# Mutating an antibody Fv against CusF

The target was the bacterial Cu and Ag efflux protein CusF.

Target sequence: MQFTHTLLKALAIACISAAALAQTALPYTDGEVRKVDLSAQKITLKHGEIKNLEMPPMSMVFQVKNPALLEKIKAGDKVKFTAEQIGSALVVTDIQPAP

Starting Fv, numbered sequentially along each chain: VH: QVQLQQWGAGLLKPSETLSLTCAVYGGSFSDVSISWIRQPPGKGLEWIGEIDDDGETNYNPSLKSRVTMSVDTSKNQFSLKVSSVTAADTAVYFCARARLSYYSLDVWGKGTTVTVSS VL: QSVLTQPPSASGTPGQRVSISCSGSSSNSVGSRVWWYQQLPGTAPKLLIFFNKPRPSGVPDRFSGSKSGTSASLAISGLRSEDEADYYCAAPLSSEWDRVFGTGTKVTVL

The two are predicted to dock like this:
Amino acid sequence: MQFTHTLLKALAIACISAAALAQTALPYTDGEVRKVDLSAQKITLKHGEIKNLEMPPMSMVFQVKNPALLEKIKAGDKVKFTAEQIGSALVVTDIQPAP
Amino acid sequence: QVQLQQWGAGLLKPSETLSLTCAVYGGSFSDVSISWIRQPPGKGLEWIGEIDDDGETNYNPSLKSRVTMSVDTSKNQFSLKVSSVTAADTAVYFCARARLSYYSLDVWGKGTTVTVSS
Amino acid sequence: QSVLTQPPSASGTPGQRVSISCSGSSSNSVGSRVWWYQQLPGTAPKLLIFFNKPRPSGVPDRFSGSKSGTSASLAISGLRSEDEADYYCAAPLSSEWDRVFGTGTKVTVL
């Protein structure tokens, strides 16, 4: 009796946590860095399809709210990144090198 | 206020090369592209292609073999050439700017009428 | 070849709402975002809507955009005589990275 209640509570918590994480995950997109502007906190990416933004492969300028993401990124780097629209702006939310 | 001025030859014979220029005034030249769009008389808009501030181009596949775009960054001038013109190239030609953050054609030139004699 | 199809015309009386559709063939550029342009007679086009819905500064809120799947719509509420113009949708295509304009819609104010 007591053992079965503990398992049900653990399963319910795990299910809620998994659903919450799934809702926040953004797909990664491949790209190549064309330009980094640290002072403006912007990055220009020649990117593949960005599924969550309904954008085909193209080159665009993205804002970067967390400038620490750009510390190891330079023009010519191949990267993988996540992006979303915040208001009318396109924002890189994560970016990392992709050898 | 960003403004675009366009100029170039308006009357051509078949087989000649169309050459148009678009100059950008009153704004930043970085992180932009210039598109060329044409409109035959009484018809809709046809995108010809674009060139960005780094000189990278993207052309309408149906025109690609005849189109060349270039940029002179020292003068903020963008050029369009269309080779081997025919009467089908008769149109009003527009240049238009997009900022690469939006890809919206948010500033347009007034257009240049190009007529190719038949 | 991918085509963005619009009705050739639409009409209304002052104060009415007019809607213009823009539809692709089966799958243009994975349901790409849509832009809308207004072209008044004898003038260059003007941007009305970008990224499906946002309006640039200076565009009145009686112009609204929406998108569902591969179909987009521009609505003009409170129609005015100065809205008599040609309207074009535009979108990039996934297979070619090219920008495609719709076939255009002439709006007449009766």

The structures and binding effects described here were all predicted by computation, and none was measured in a laboratory.

## Step 1: light V30Y

Light V30, in CDR-L1, had no consistent contact with CusF. Tyrosine there was predicted to be harmless, with no real gain. The ring lay against target P56 and P57, but that contact apparently added little, and valine stayed.

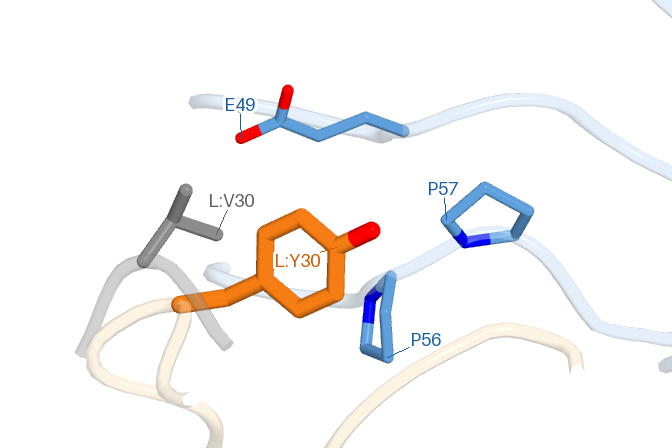
Light V30Y near target E49, P56 and P57, with the old side chain gray, the new one orange and target residues blue. Here and below, any dashes link polar atoms that lie close in one sampled model; a bond that most other predictions lack is treated as absent in the text.

## Step 2: heavy E56D

Heavy E56, in CDR-H2, formed a salt bridge with target R34. Shortening it to aspartate was predicted to be harmful, and the mutation was dropped. The bridge survived, so the contacts offer no clear explanation; perhaps glutamate reached the arginine with better geometry.

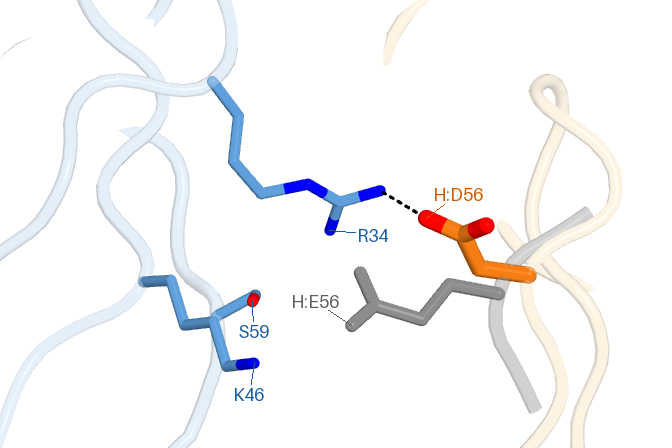
Heavy E56D with target R34, K46 and S59.

## Step 3: light P92V

In CDR-L3, light P92 rested against target P56. The prediction for valine was harmful, so proline remained. Valine touched target P56 and M58 and small contacts appeared elsewhere, but light R33 lost its backbone hydrogen bond to target E54. Proline's rigidity may have mattered more than the added packing.

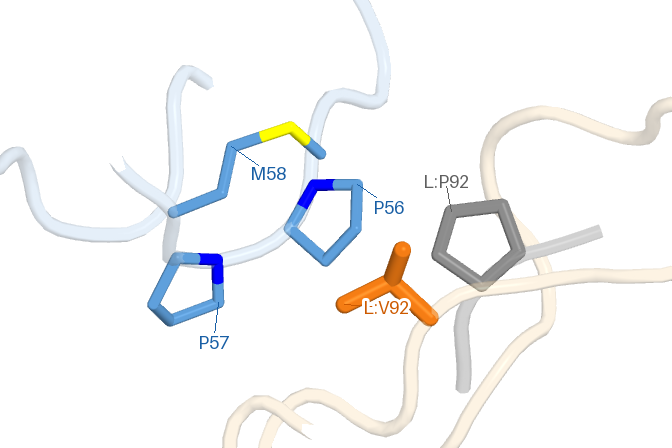
Light P92V beside target P56, P57 and M58.

## Step 4: light R33Y

Light R33, in CDR-L1, lay against target L53 and E54, hydrogen bonding to both backbones and to target Q85. Tyrosine was predicted to be very harmful and was rejected.

It kept a bond to target Q85 and met target M55, while light S32 took over contacts with target L53 and E54. However, the salt bridges from heavy D31 to target K35 and from light K67 to target E54 disappeared, as did the contact of light F50 with target S88. Replacing the flexible cation with a stiff ring seems to have disturbed both chains' fit.

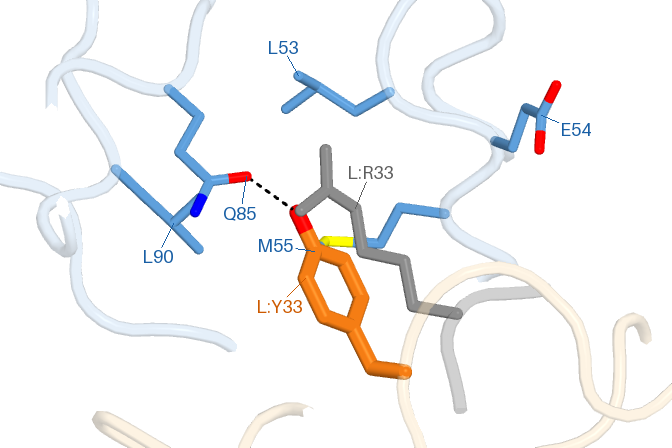
Light R33Y among target L53, E54, M55, Q85 and L90.

## Step 5: light R33A

Alanine removed most of the arginine that had reached target L53, E54 and Q85. This was predicted to be severely harmful, and the baseline stood. No reliable binding pose emerged, which suggests that the long, hydrogen-bonding side chain helped position the Fv.

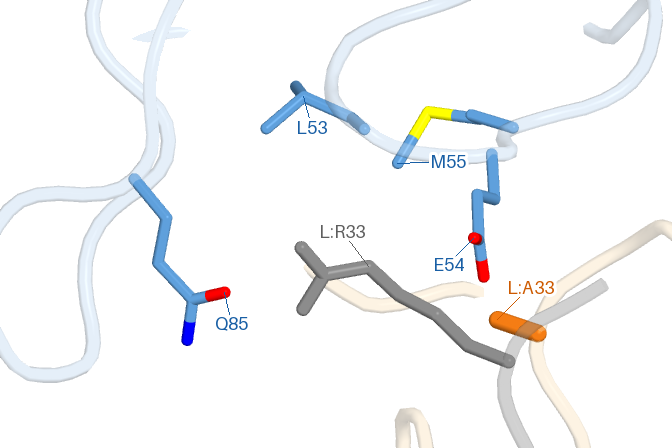
Light R33A with target L53, E54, M55 and Q85.

## Step 6: light F50L

Light F50 was a framework residue, yet it leaned on target S88. Leucine came out as very harmful in the prediction and was discarded. The complex could not be modelled with confidence, so a need for the flat aromatic ring is only an inference.

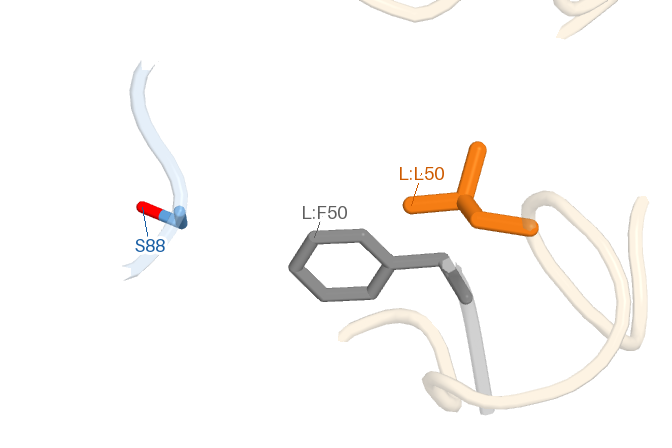
Light F50L and target S88.

## Step 7: heavy D31M

Heavy D31, in CDR-H1, paired with target K35 and K42 and touched target V61. Methionine was predicted to be harmful and was not kept. It lay along target K35, D37 and V61 without forming salt bridges, and heavy D54 also lost its bridge to target R34. Hydrophobic contact was probably a poor substitute for an acid beside lysines.

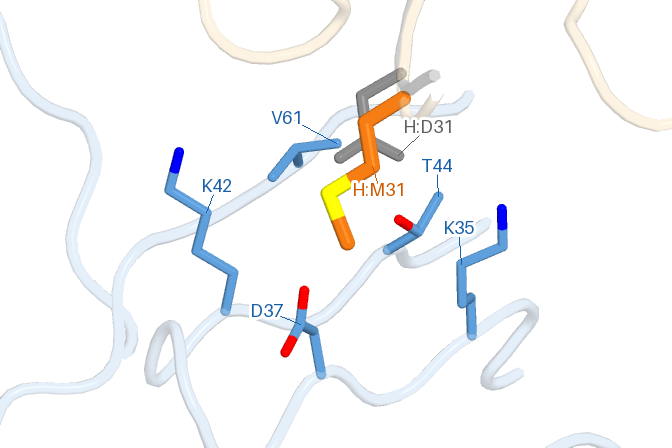
Heavy D31M with target K35, D37, K42, T44 and V61.

## Step 8: light P54F

Light P54, in CDR-L2, only grazed target Q85. Phenylalanine was predicted to be helpful, and this variant became the baseline. The ring settled against target G87 and S88. Glycine leaves its backbone accessible, so this loop plausibly offered a surface that phenylalanine could cover and proline could not reach.

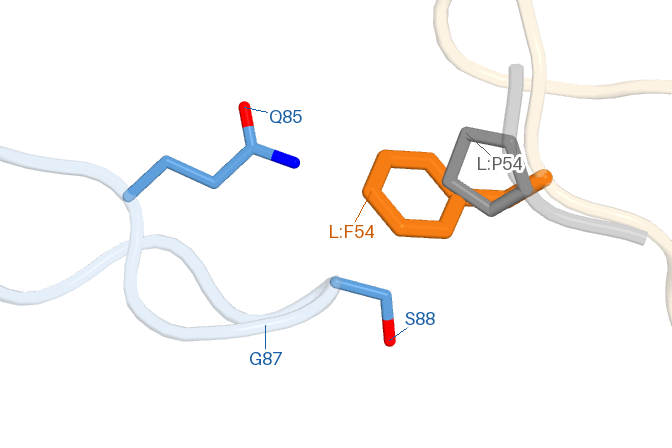
Light P54F beside target Q85, G87 and S88.

## Step 9: heavy E56D

In the baseline carrying light F54, heavy E56 rested against target R34 without a salt bridge. Aspartate was again predicted to be harmful, and glutamate stayed. The shorter side chain hardly reached the arginine. Since charge was conserved both times, length seems the likelier issue.

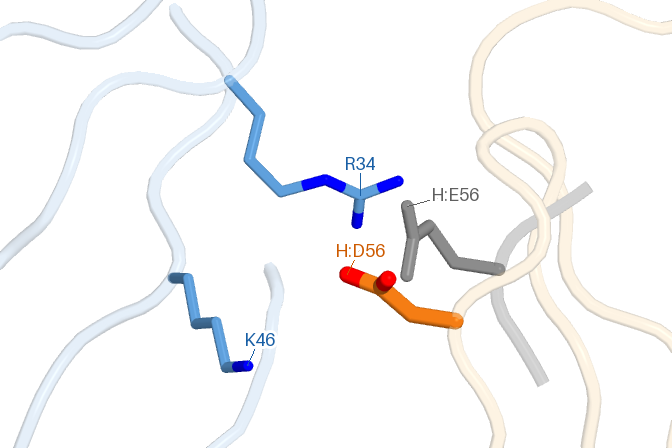
Heavy E56D with target R34 and K46.

## Step 10: light R33Y

Light R33 still hydrogen bonded to target Q85 and the backbones of target L53 and E54. On this baseline too, tyrosine was predicted to be very harmful and was set aside. This time there was no dependable pose, consistent with arginine acting as an anchor.

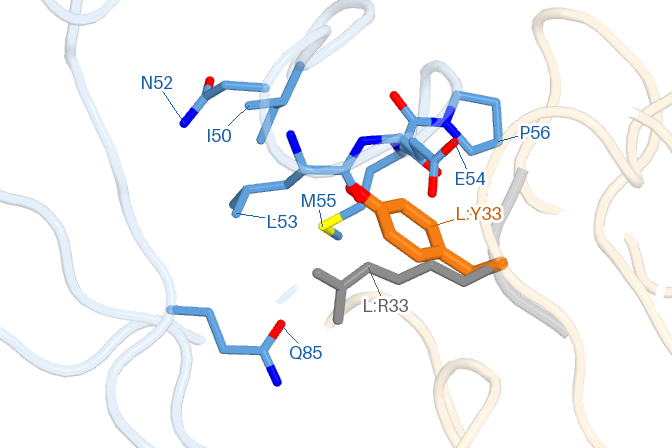
Light R33Y, laid onto the earlier design's pose, with target residues including L53, E54, M55 and Q85.

## Step 11: heavy S101Y

Heavy S101, in CDR-H3, brushed target M60, V61 and L90. Enlarging it to tyrosine was predicted to be strongly harmful, so serine was retained. The ring contacted target V61 and Q63, but neighbouring heavy L100 no longer packed against target V61. The added bulk probably displaced a better contact.

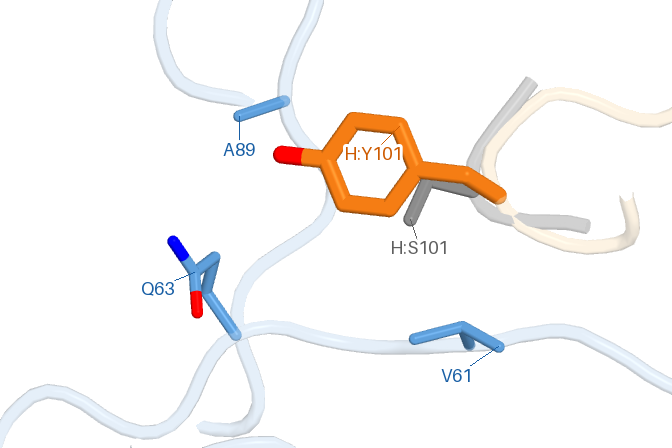
Heavy S101Y near target V61, Q63 and A89.

## Step 12: light F50N

This mutation put a small polar amide in place of the ring lying on target S88. It was predicted to be very harmful and was dropped. As with leucine, no trustworthy pose was found. With neither an aliphatic nor a polar replacement tolerated, the ring may have supported the contact, the surrounding loops or both.

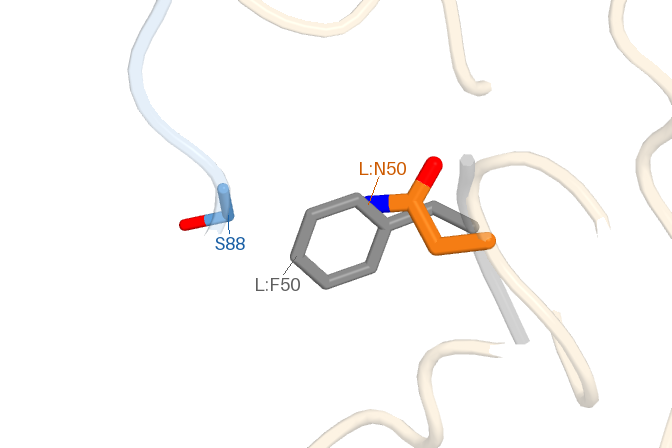
Light F50N and target S88.

## Step 13: heavy D31A

Heavy D31 now bridged to target K35 and touched target V61, while sitting near the like charge of target D37. The predicted effect of alanine was very harmful, and aspartate stayed. Alanine scarcely met target V61; elsewhere, light W97 gained contact with target M58 and light R33 lost its backbone bond to target E54. Taken with methionine, this suggests that the salt bridge outweighed any repulsion.

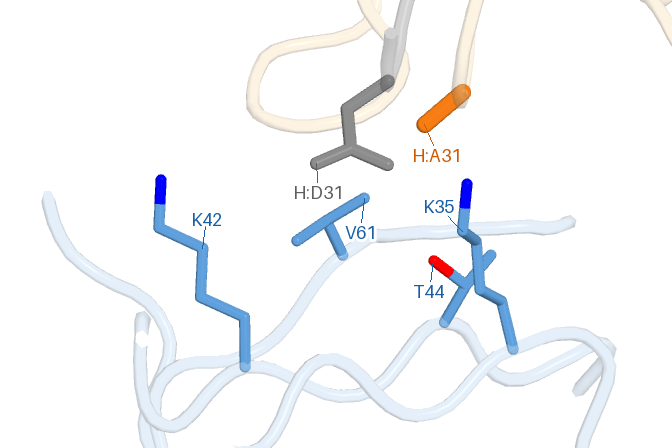
Heavy D31A with target K35, K42, T44 and V61.

## Step 14: light F51L

Light F51, in CDR-L2, made a hydrophobic contact with target L90. Leucine was predicted to be highly harmful and was not adopted. It lost that contact and merely skimmed target Q85 and S88. A new salt bridge between light R33 and target E54 apparently could not make up for the ring's packing.

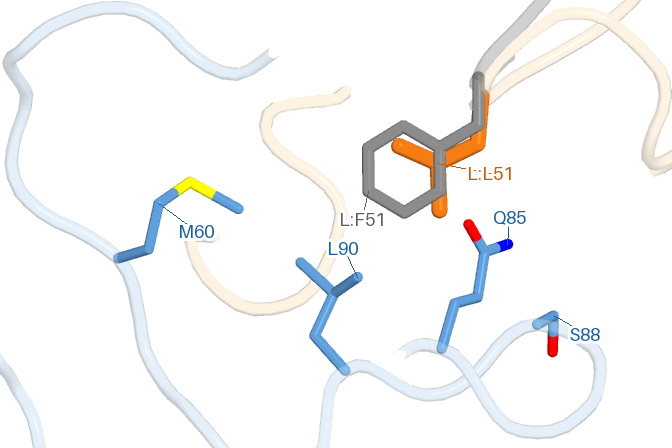
Light F51L among target M60, Q85, S88 and L90.

## Step 15: heavy S33E

Heavy S33, in CDR-H1, made no lasting contact with the target. Glutamate was predicted to be very harmful, leaving the baseline unchanged. It found no partner either, while light F51 gained contact with target M60 and light R33 lost its backbone bond to target E54. These shifts do not readily explain so large a penalty, though an unpaired charge near the interface might.

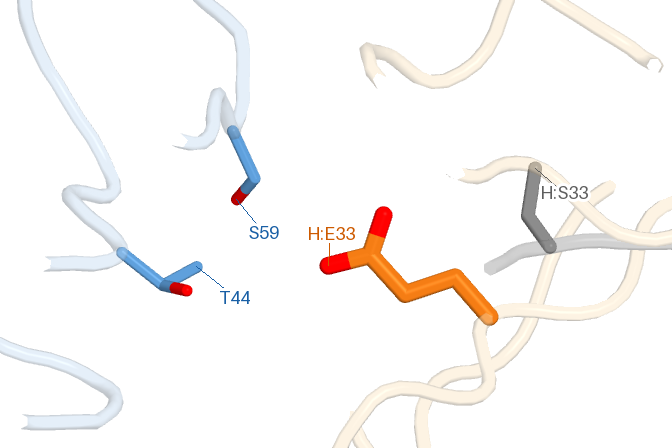
Heavy S33E with target T44 and S59.

## Step 16: light G31K

Light G31, in CDR-L1, had only marginal contact with target E54. Lysine was predicted to be helpful and joined light F54 in the baseline.

Its own contact with target E54 stayed marginal. Elsewhere, heavy Y103 gained packing against target S59 and a hydrogen bond to its backbone, and light W97 formed a main-chain hydrogen bond with target P57. Light R33 lost its backbone bond to target E54, which was evidently dispensable here. The benefit may have been indirect, through a less flexible loop or general attraction to the nearby acid.

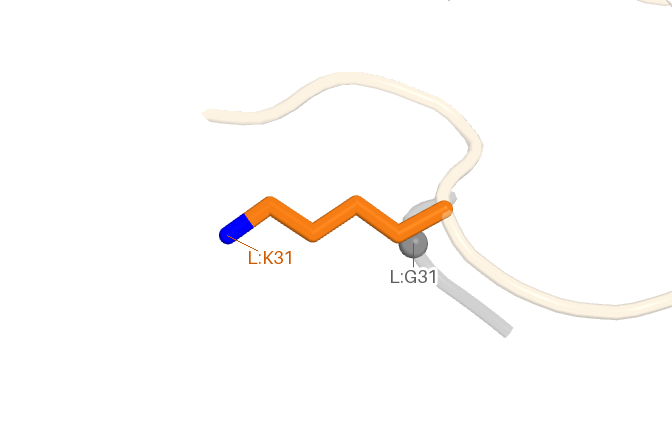
Light G31K, with no target residue close enough to be drawn.

## Step 17: light S95K

Light S95, in CDR-L3, sat at the fringe of target P56 and P57. Lysine was predicted to be harmless but no better, and it was not carried forward. It remained just as peripheral, probably with its charge in solvent.

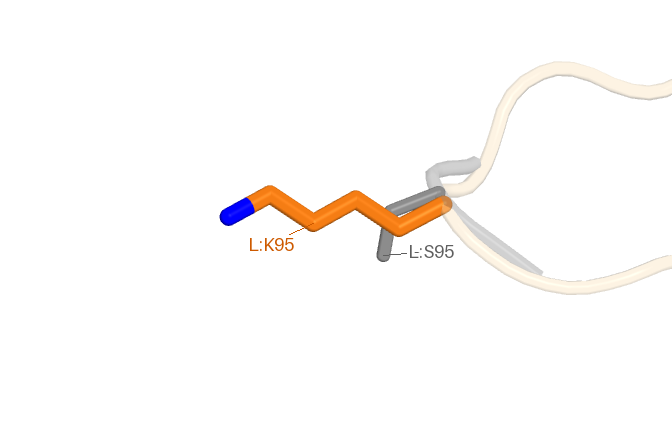
Light S95K, with no target residue near enough to show.

## The resulting design and what CusF wants

The best design was light G31K/P54F, predicted to bind far better than the starting Fv and with a confidently modelled interface.

Final sequence: VH: QVQLQQWGAGLLKPSETLSLTCAVYGGSFSDVSISWIRQPPGKGLEWIGEIDDDGETNYNPSLKSRVTMSVDTSKNQFSLKVSSVTAADTAVYFCARARLSYYSLDVWGKGTTVTVSS VL: QSVLTQPPSASGTPGQRVSISCSGSSSNSVKSRVWWYQQLPGTAPKLLIFFNKFRPSGVPDRFSGSKSGTSASLAISGLRSEDEADYYCAAPLSSEWDRVFGTGTKVTVL

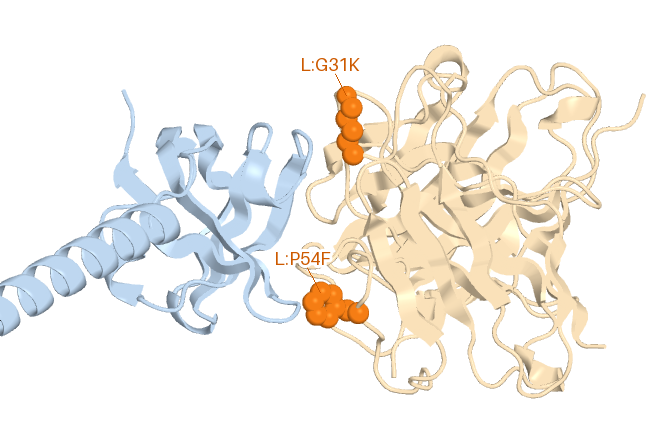
The whole final complex, with CusF pale blue, the Fv pale orange and the side chains that differ from the start as orange spheres.

On the heavy chain, the predictions favored acids facing the target's basic strand residues: heavy D31 against target K35, and heavy D52 and D54 against target R34. Glutamate was preferred to aspartate at heavy position 56, although it was not among the final design's main contacts. Heavy L100 and Y103 covered target M58 through V61 with packing and hydrogen bonds to the backbone. Like heavy D52 and D54, they were never mutated, so their importance rests on modelled contacts alone.

On the light chain, the predictions favored arginine at position 33, bonding to target Q85 and the backbone of target L53, and phenylalanines at positions 50, 51 and 54, covering target G87, S88 and L90. Light P92 and W97 met target P56 through M58, and light K67 paired with target E54. Lysine was preferred to glycine at light position 31 despite having no firm contact.

The changes to avoid, by these predictions, were replacing light R33 or P92, removing the rings of light F50 or F51, neutralizing heavy D31, and putting a bulky ring at heavy S101 or an acid at heavy S33. Extra contact alone was a poor guide: an added aromatic ring paid off only at the target's G87 and S88 loop.